# A nanobody against a helical surface of RidA

The nanobody covers a mostly helical surface of its target, the enamine deaminase RidA (YjgF/YER057c/UK114 family) from Pseudomonadota. Leucine, phenylalanine, methionine and tyrosine side chains offer nonpolar packing there, alongside polar and charged groups. All structures and changes in binding described here are computed, and none has been checked by experiment.

Target sequence: MSEFMVNFIAFNESRDTCQMVLVEGPWDGDIEDHLRGLQDRMFGCLNAALDGQLAAQFPEAKGLNVLIRIDCYDVPRDEVEAFFGRFTDGIAAMSDYSAAGSPYVCQFLFEISFDTVADA

Starting nanobody (VHH, 118 residues): EVQLVESGGRLVRTGGSLRLSCAASGSTSSIDMVGWFRQAPGKEREVVALILMFSILKWHADFVKGRFTISRDNAKNTVYLQMNSLKPEDTAVYYCAAFDLRRGDDYWGQGTQVTVSS

The predicted pose of the binder on its target:
């Protein structure tokens, strides 16, 4: 259940996209554990959007695009970015979700950003 | 290491049905996505259907939509492709592939021939 939590929900100005924003970091030095946790959160967001959990909390999101956005702080950038690319390429191959028949999601979009934590 | 074995390909008549199986063995718990692909002689390999192992999301290419259905049986570590209303243009070698998205590894079966006669 906690693995499905987003940090916040936002809508874009044109109101065609619901953003599910995940804040990641700092990591603890264990890359496999960090990537497993990130993957679990990303699948959690994907599933919550597809099965109507997102729309139950935010009715305005029904039928919109869903942007899964990862804002990373103090994480291993190269490894996280490589994983993110493979994950998003896999989902992009499924860009026509019509076979799943979900009434809740138009399409998924993905963004990731990497900010350096201010100097110690 | 993951090994995939396809089965079920054979000669069938136009309008017939077939069920392909892709049995997985080895370190299968790391597999995030499985797909069926096909390649006809002289053509590029193309994706037919995809299924995520940790989601309800499935996908079927437009050229098979309504005719083919991907499914899985987790207890048997097996992914299926149910192929209905077969057409001669469905003739190809069908491959299953499994993907570990965290490590970037992919695993491919040897393929099974499907031939649809008029």
């Amino acid at each position: 259940m906690s693995e499905f939590m987003v940090n916040f929900i936002a809508f874009n100005e044109s109101r065609d996209t619901c953003q599910m924003v995940l804040v990641e970091g700092p990591w603890d030095g264990d890359i496999e554990d960090h990537l497993r946790g990130l993957q679990d959160r990303m699948f959690g967001c994907l599933n919550a959007a597809l099965d109507g959990q997102l729309a139950a909390q935010f009715p305005e999101a029904k039928g919109l695009n869903v942007l899964i956005r990862i804002d990373c702080y103090d994480v291993p950038r190269d490894e996280v970015e490589a994983f993110f690319g493979r994950f998003t390429d896999g989902i992009a191959a499924m860009s026509d979700y019509s076979a799943a028949g979900s009434p809740y999601v138009c399409q998924f979009l993905f963004e990731i950003s990497f900010d350096t934590v201010a100097d110690a | 290491e993951v090994q995939l074995v396809e089965s079920g390909g054979r000669l069938v008549r136009t309008g017939g049905s077939l069920r392909l199986s892709c049995a997985a063995s080895g370190s299968t718990s790391s597999i995030d996505m499985v797909g069926w692909f096909r390649q006809a002689p002289g053509k590029e390999r193309e994706v037919v259907a995809l299924i995520l192992m940790f989601s309800i999301l499935k996908w079927h290419a437009d050229f098979v939509k309504g005719r083919f259905t991907i499914s899985r049986d987790n207890a048997k570590n097996t992914v299926y492709l149910q192929m209905n209303s077969l057409k001669p243009e469905d003739t190809a070698v069908y491959y299953c592939a499994a993907f570990d998205l965290r490590r970037g590894d992919d695993y491919w079966g040897q393929g099974t021939q499907v031939t649809v006669s008029s």

Numbering is sequential along each chain and follows no antibody scheme. In the starting design, CDR2 lies across target F43, L46, N47, L50, M94 and Y97, while CDR3 meets target E32, L35, R36, Q39, F83, R86 and F87. CDR1 touches target Q39 and M94. Each trial makes one edit to the baseline, meaning the best binder so far, and is compared with it.

## CDR2 beside target N47

Trial 1, S55H, replaces a CDR2 serine that hydrogen-bonds to target N47. The bottom line on S55H is poorer predicted binding. The variant has no reliable pose, so its contacts are unknown. An imidazole ring may be too bulky to stand in for the small hydroxyl.

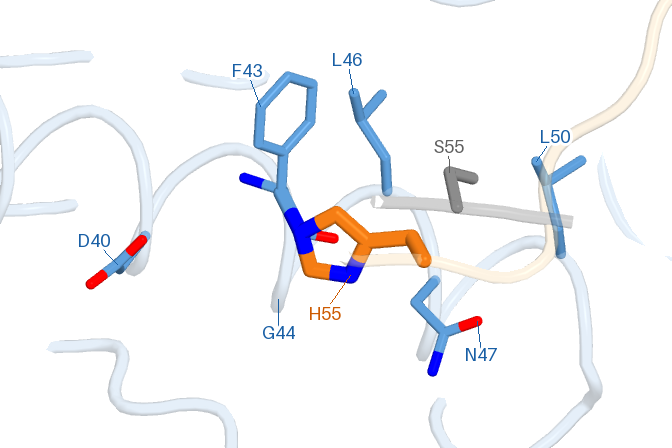
S55H near target F43, L46 and N47, with the old side chain gray, the new one orange and target residues blue. Dashes in these pictures mark polar contacts in a single prediction; a bond that most other predictions lack is treated as absent in the text.

Trial 2, S55V, gives the same partner of target N47 a branched, nonpolar side chain. Compared with the baseline, S55V is predicted to reduce affinity. Its placement is also uncertain. Valine is fairly small but its side chain cannot hydrogen-bond, which suggests that compactness alone is not enough.

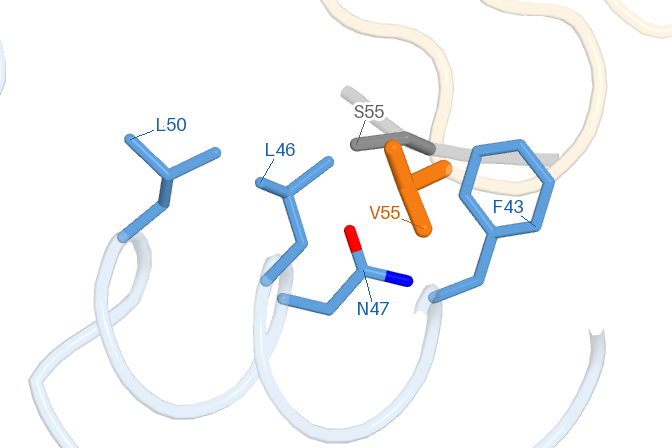
S55V laid onto the baseline pose, beside target F43 and N47.

## CDR3 against target L35 and R36

Trial 3 is R102Y. This CDR3 arginine rests against target L35, R36, Q39 and F83, close to the like charge of R36. It hydrogen-bonds to target Q39 and, through its backbone, to R86. The binder bearing R102Y underperforms the baseline in the prediction. No dependable pose emerges, and a broad, rigid ring may fit poorly where arginine can bend.

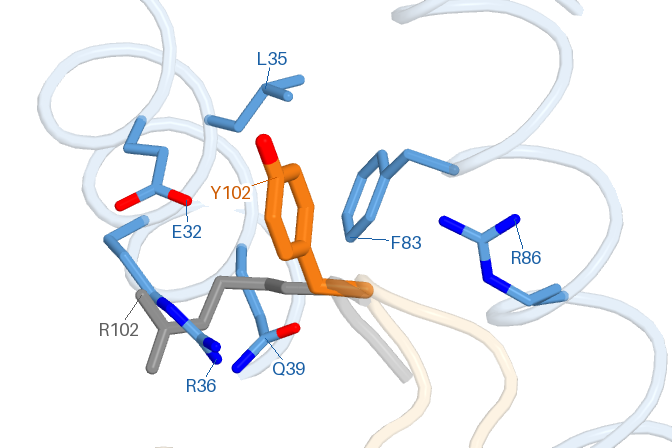
R102Y among target L35, R36, Q39 and F83.

## CDR2 from target N47 to Y97

Trial 4, L57I, alters a CDR2 leucine nestled against target L46, L50, M94 and Y97. Carrying L57I, the nanobody is expected to be a weaker binder than the baseline. The new contacts cannot be assigned. Isoleucine matches leucine in size and nonpolar character but branches nearer the backbone, so shape probably matters here.

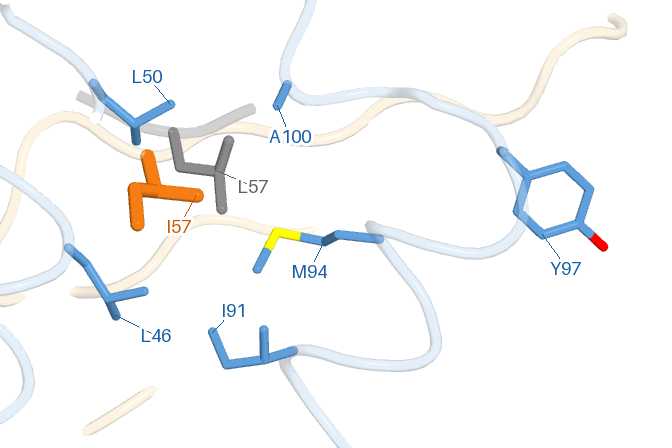
L57I beside target L46, L50, M94 and Y97.

Trial 5, L57K, exchanges the leucine on that same nonpolar patch for lysine. With L57K, the binder is predicted to hold the target less firmly. It finds no well-defined position. Lysine lacks leucine's branched shape, and burying its charge would likely add a further cost.

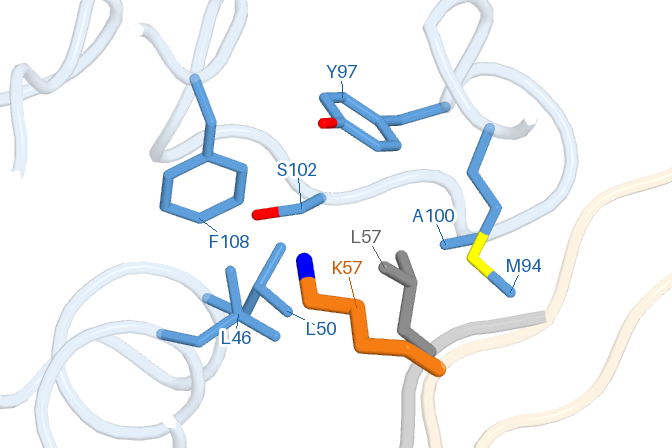
L57K laid onto the baseline pose, near target L50, M94 and Y97.

Trial 6, I51W, enlarges a CDR2 residue that only grazes target M94. All told, the I51W variant is computed to bind more weakly. Its pose is unresolved, and so faint an original contact explains little. The large indole may disturb how the loop sits on the nanobody.

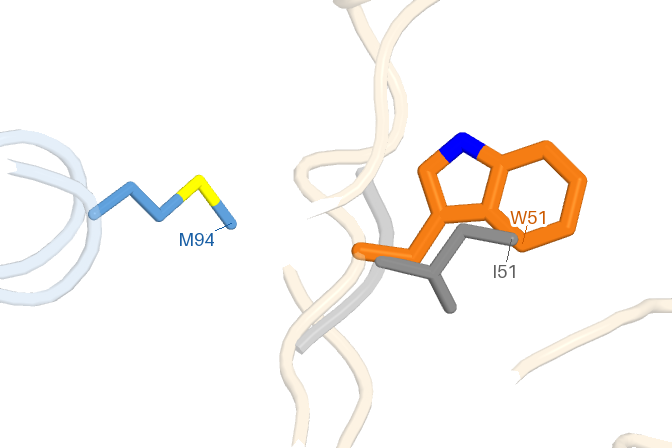
I51W laid onto the baseline pose, with target M94.

Trial 7, S55D, puts an acid in place of the serine bonded to target N47. For S55D, the prediction comes down to poorer binding. There is no trustworthy pose to inspect. Aspartate can accept hydrogen bonds but is costly to strip of water. Together with histidine and valine, it points to a preference for a small, neutral hydroxyl.

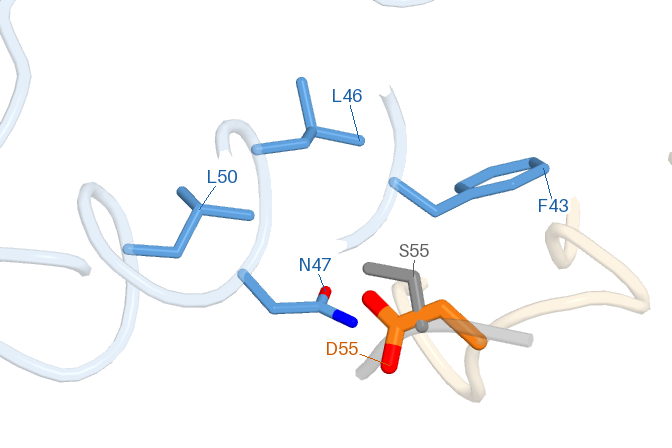
S55D laid onto the baseline pose, beside target F43 and N47.

Trial 8, K58M, removes the charge from a CDR2 lysine that has no lasting contact with the target. Relative to the baseline, K58M is predicted to lower affinity. The variant cannot be placed with confidence, and the interface contacts do not explain the loss.

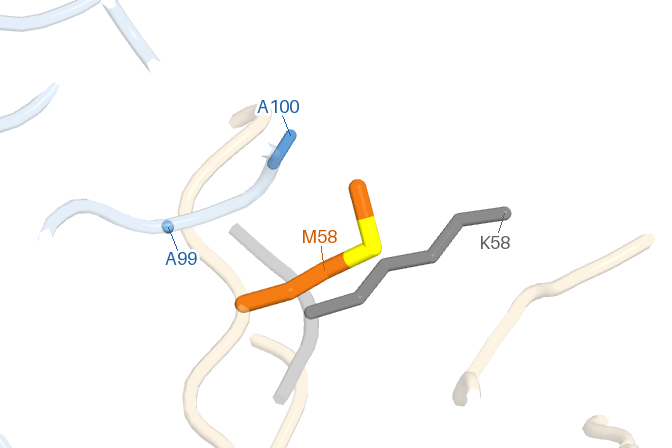
K58M with target A99 and A100.

Trial 9, I56H, changes a CDR2 isoleucine that just brushes target N47. The binder bearing I56H ranks below the baseline in predicted binding. Its arrangement on the target is uncertain. A nonpolar side chain may help organize this stretch of the loop, although the contacts give little evidence.

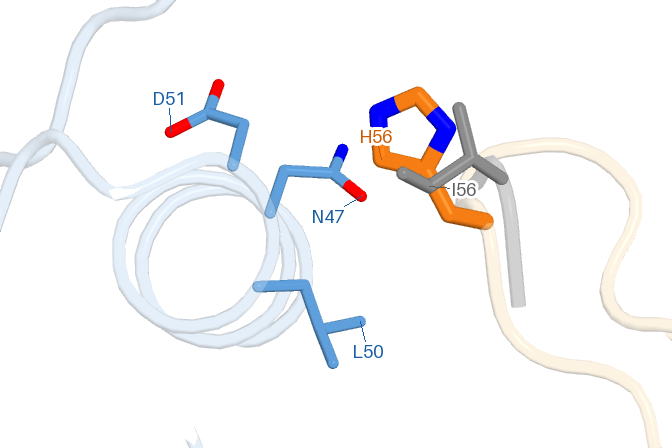
I56H near target N47, L50 and D51.

## CDR3 at target R86 and the flank of CDR2

Trial 10, L101S, shortens a CDR3 leucine that lies against target R86 and F87 and whose backbone hydrogen-bonds to R86. Carrying L101S, the nanobody is modelled as a weaker binder than the baseline. No reliable contacts can be read, but serine is probably too small and polar to replace leucine's packing.

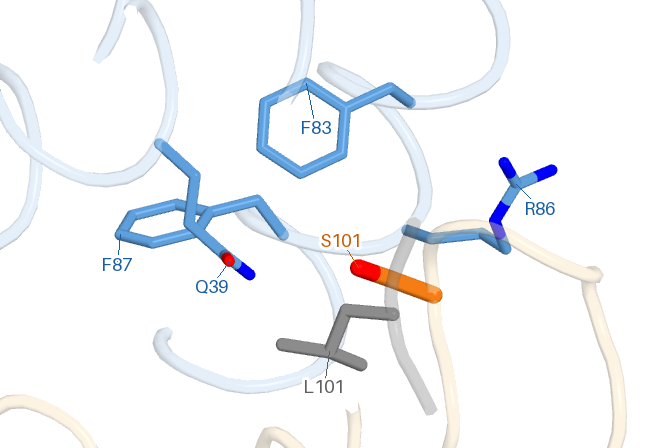
L101S laid onto the baseline pose, near target F83, R86 and F87.

Trial 11, K58W, puts a large aromatic group at the CDR2 position where lysine makes no steady contact. With K58W, the binder is expected to grip the target less firmly. The pose is again undetermined. Since methionine also loses ground, lysine may contribute through its charge or its effect on the loop, but the contacts cannot tell.

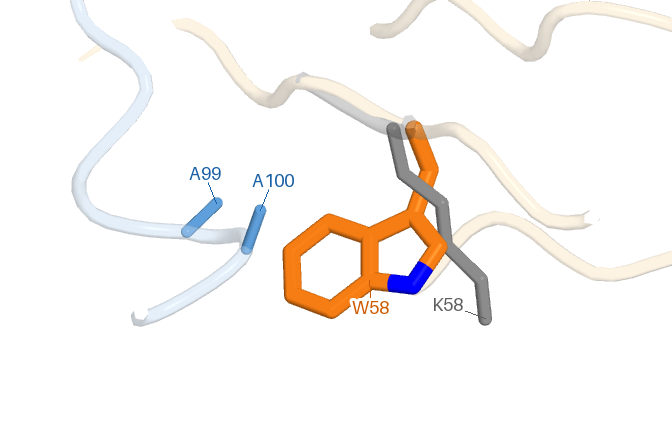
K58W laid onto the baseline pose, with target A99 and A100.

## The target helix from E32 to N47

Trial 12, R102Q, replaces the CDR3 arginine lying against target L35, R36, Q39 and F83 with a neutral amide. Overall, the R102Q variant is predicted to bind more weakly. It yields no convincing pose. As with tyrosine, removing the positive charge near target R36 appears insufficient by itself. The starting design is still the baseline.

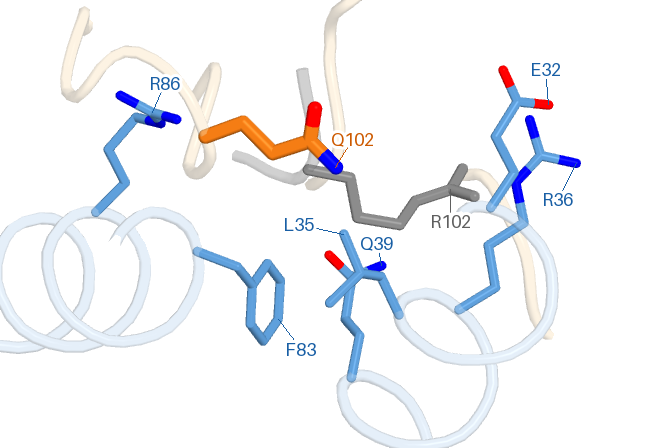
R102Q among target L35, R36, Q39 and F83.

Trial 13, F54K, changes a CDR2 phenylalanine whose ring rests on target F43 and whose backbone hydrogen-bonds to target N47. The bottom line on F54K is greatly improved predicted binding, and the edit enters the baseline.

Lysine keeps both contacts. Elsewhere, binder L101 loses its packing with target F87, and binder R102 its packing with target Q39. These changes do not account for so large a gain. One possibility is that lysine suits a partly exposed site, with its hydrocarbon stem covering target F43 while its charged tip stays in water.

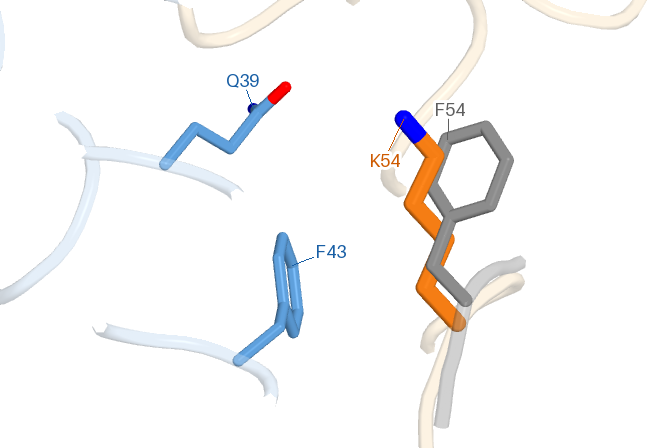
F54K beside target Q39 and F43.

Trial 14 is R102V. In the baseline carrying F54K, the arginine forms a salt bridge with target E32, leans on L35 and the like-charged R36, and bonds to R86 through its backbone. Compared with that baseline, R102V is predicted to enhance affinity greatly, and it is carried forward.

Valine gives up the salt bridge but keeps the backbone bond and fits against target L35, R36, Q39 and F83. Binder R103 also gains packing with target E32. A compact nonpolar group probably fills this site well while avoiding repulsion from target R36. Tyrosine and glutamine also remove the charge, but one is bulky and the other polar. Both were tried without F54K, however, so the comparison is imperfect.

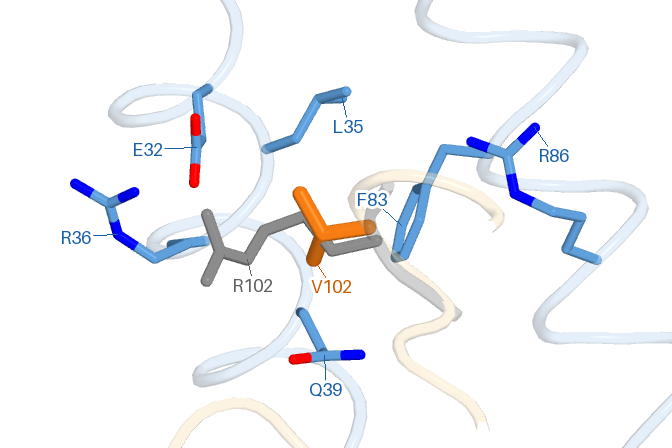
R102V among target E32, L35, R36, Q39 and F83.

## The target surface from F83 to M94

Trial 15, I51F, places a ring at the CDR2 position where isoleucine scarcely reaches target M94. The binder bearing I51F is predicted to underperform the baseline, so isoleucine stays.

Phenylalanine makes the same marginal contact, but its neighbours change theirs. Binder L52 gains packing with target F43 and I91, and binder L57 with target L46, while binder I56 loses its contact with target L50. Taken with I51W, this suggests that an aromatic group here shifts CDR2 unfavorably, even when some new contacts appear.

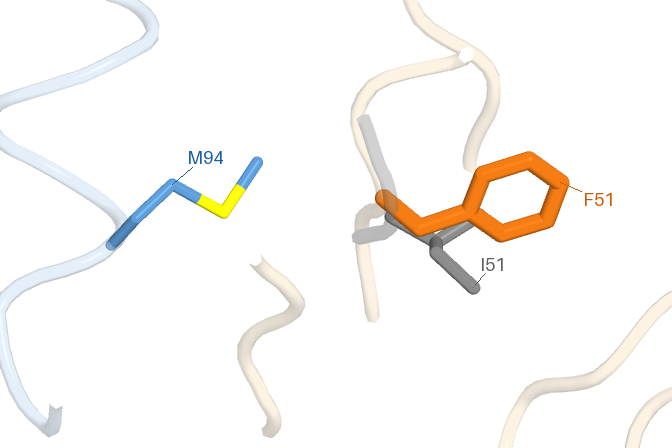
I51F with target M94.

Trial 16, L101F, enlarges the CDR3 leucine that touches target R86 and F87 and makes a backbone hydrogen bond to R86. Carrying L101F, the nanobody is expected to be a stronger binder than the baseline, and the edit is kept alongside F54K and R102V.

Phenylalanine retains those contacts and also reaches target F83. Binder K54 gains a hydrogen bond to target Q39, though it now approaches the like charge of target R36. Binder W59 loses a hydrogen bond to the backbone of target A93. The likely benefit is fuller nonpolar packing against target F83 and F87, which agrees with the loss seen for serine.

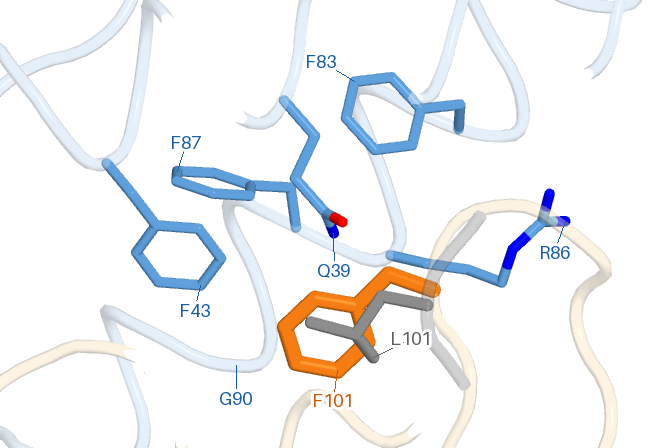
L101F beside target F83, R86 and F87.

Trial 17, W59R, replaces a CDR2 tryptophan lying over target A93 and M94. With W59R, the binder is predicted to hold the target about as firmly, and the baseline is unchanged. Arginine keeps the contact with target M94 but not A93, and binder K54 no longer sits close to target R36. The arginine stem may supply enough packing, or small gains and losses may cancel.

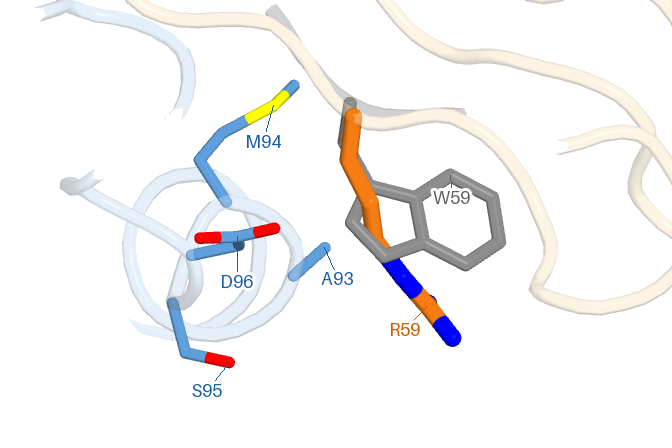
W59R near target A93, M94 and D96.

Trial 18, F101Q, substitutes an amide for the CDR3 ring that rests against target F83, R86 and F87. All told, the F101Q variant is computed to bind more weakly, so phenylalanine stays.

Glutamine still packs against target R86, keeps the backbone hydrogen bond and adds a bond to that residue's backbone, but it loses both target phenylalanines. Elsewhere, binder D32 gains packing with target Q39 and F43, binder W59 regains its bond to target A93, and binder K54 is no longer near target R36. These apparent benefits seem unable to replace the nonpolar contact, as the serine result also suggests.

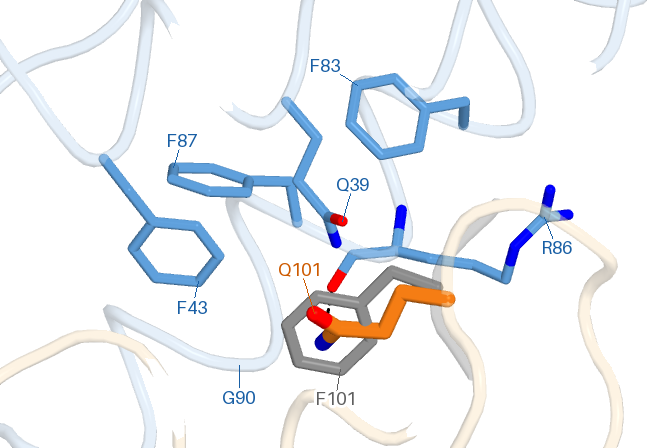
F101Q beside target F83, R86 and F87.

Trial 19, W59V, trades the tryptophan covering target A93 and M94 for a much smaller side chain. The bottom line on W59V is essentially unaffected predicted binding, and the baseline keeps tryptophan. Valine, like arginine, touches only target M94. Such different residues faring alike suggests that the indole and its contact with target A93 are dispensable.

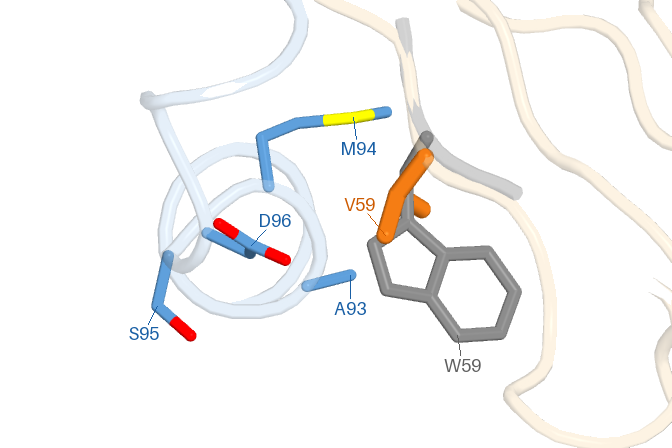
W59V near target A93 and M94.

## The whole interface

The best design overall carries F54K, R102V and L101F. Its predicted binding is far better than that of the starting design, and its interface is modelled with confidence.

Final sequence: EVQLVESGGRLVRTGGSLRLSCAASGSTSSIDMVGWFRQAPGKEREVVALILMKSILKWHADFVKGRFTISRDNAKNTVYLQMNSLKPEDTAVYYCAAFDFVRGDDYWGQGTQVTVSS

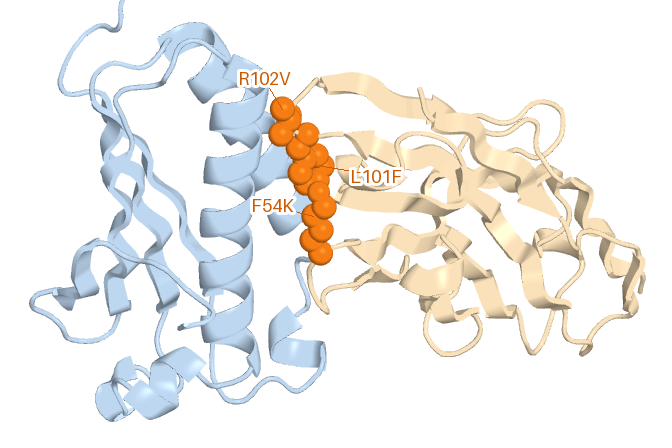
The final complex, with the target pale blue, the binder pale orange and the side chains changed by F54K, R102V and L101F as orange spheres.

In CDR3, the predictions favor an aromatic ring at binder position 101, against target F83, R86 and F87, and a compact nonpolar residue at 102, among target E32, L35, R36, Q39 and F83. Both hydrogen-bond to target R86 through their backbones. Salt bridges flank them, from binder D100 to target R36 and from binder R103 to target E32, although no trial edits those residues.

In CDR2, the predictions favor lysine over phenylalanine at 54, where it covers target F43 and bonds to Q39. They favor serine at 55 for target N47, isoleucine at 56 beside target L50, and leucine at 57 against target L50, M94 and Y97. Position 59 tolerates tryptophan, arginine or valine. Binder M33, L50 and L52 also pack around target M94, and binder D32 bonds to target Q39, but their importance is untested.

The predictions argue against polar side chains at binder position 101, bulky or polar ones at 102, and aromatic ones at 51. They also disfavor giving up the small hydroxyl at 55, the leucine shape at 57, or the lysine at 58, even though that lysine makes no steady contact with the target.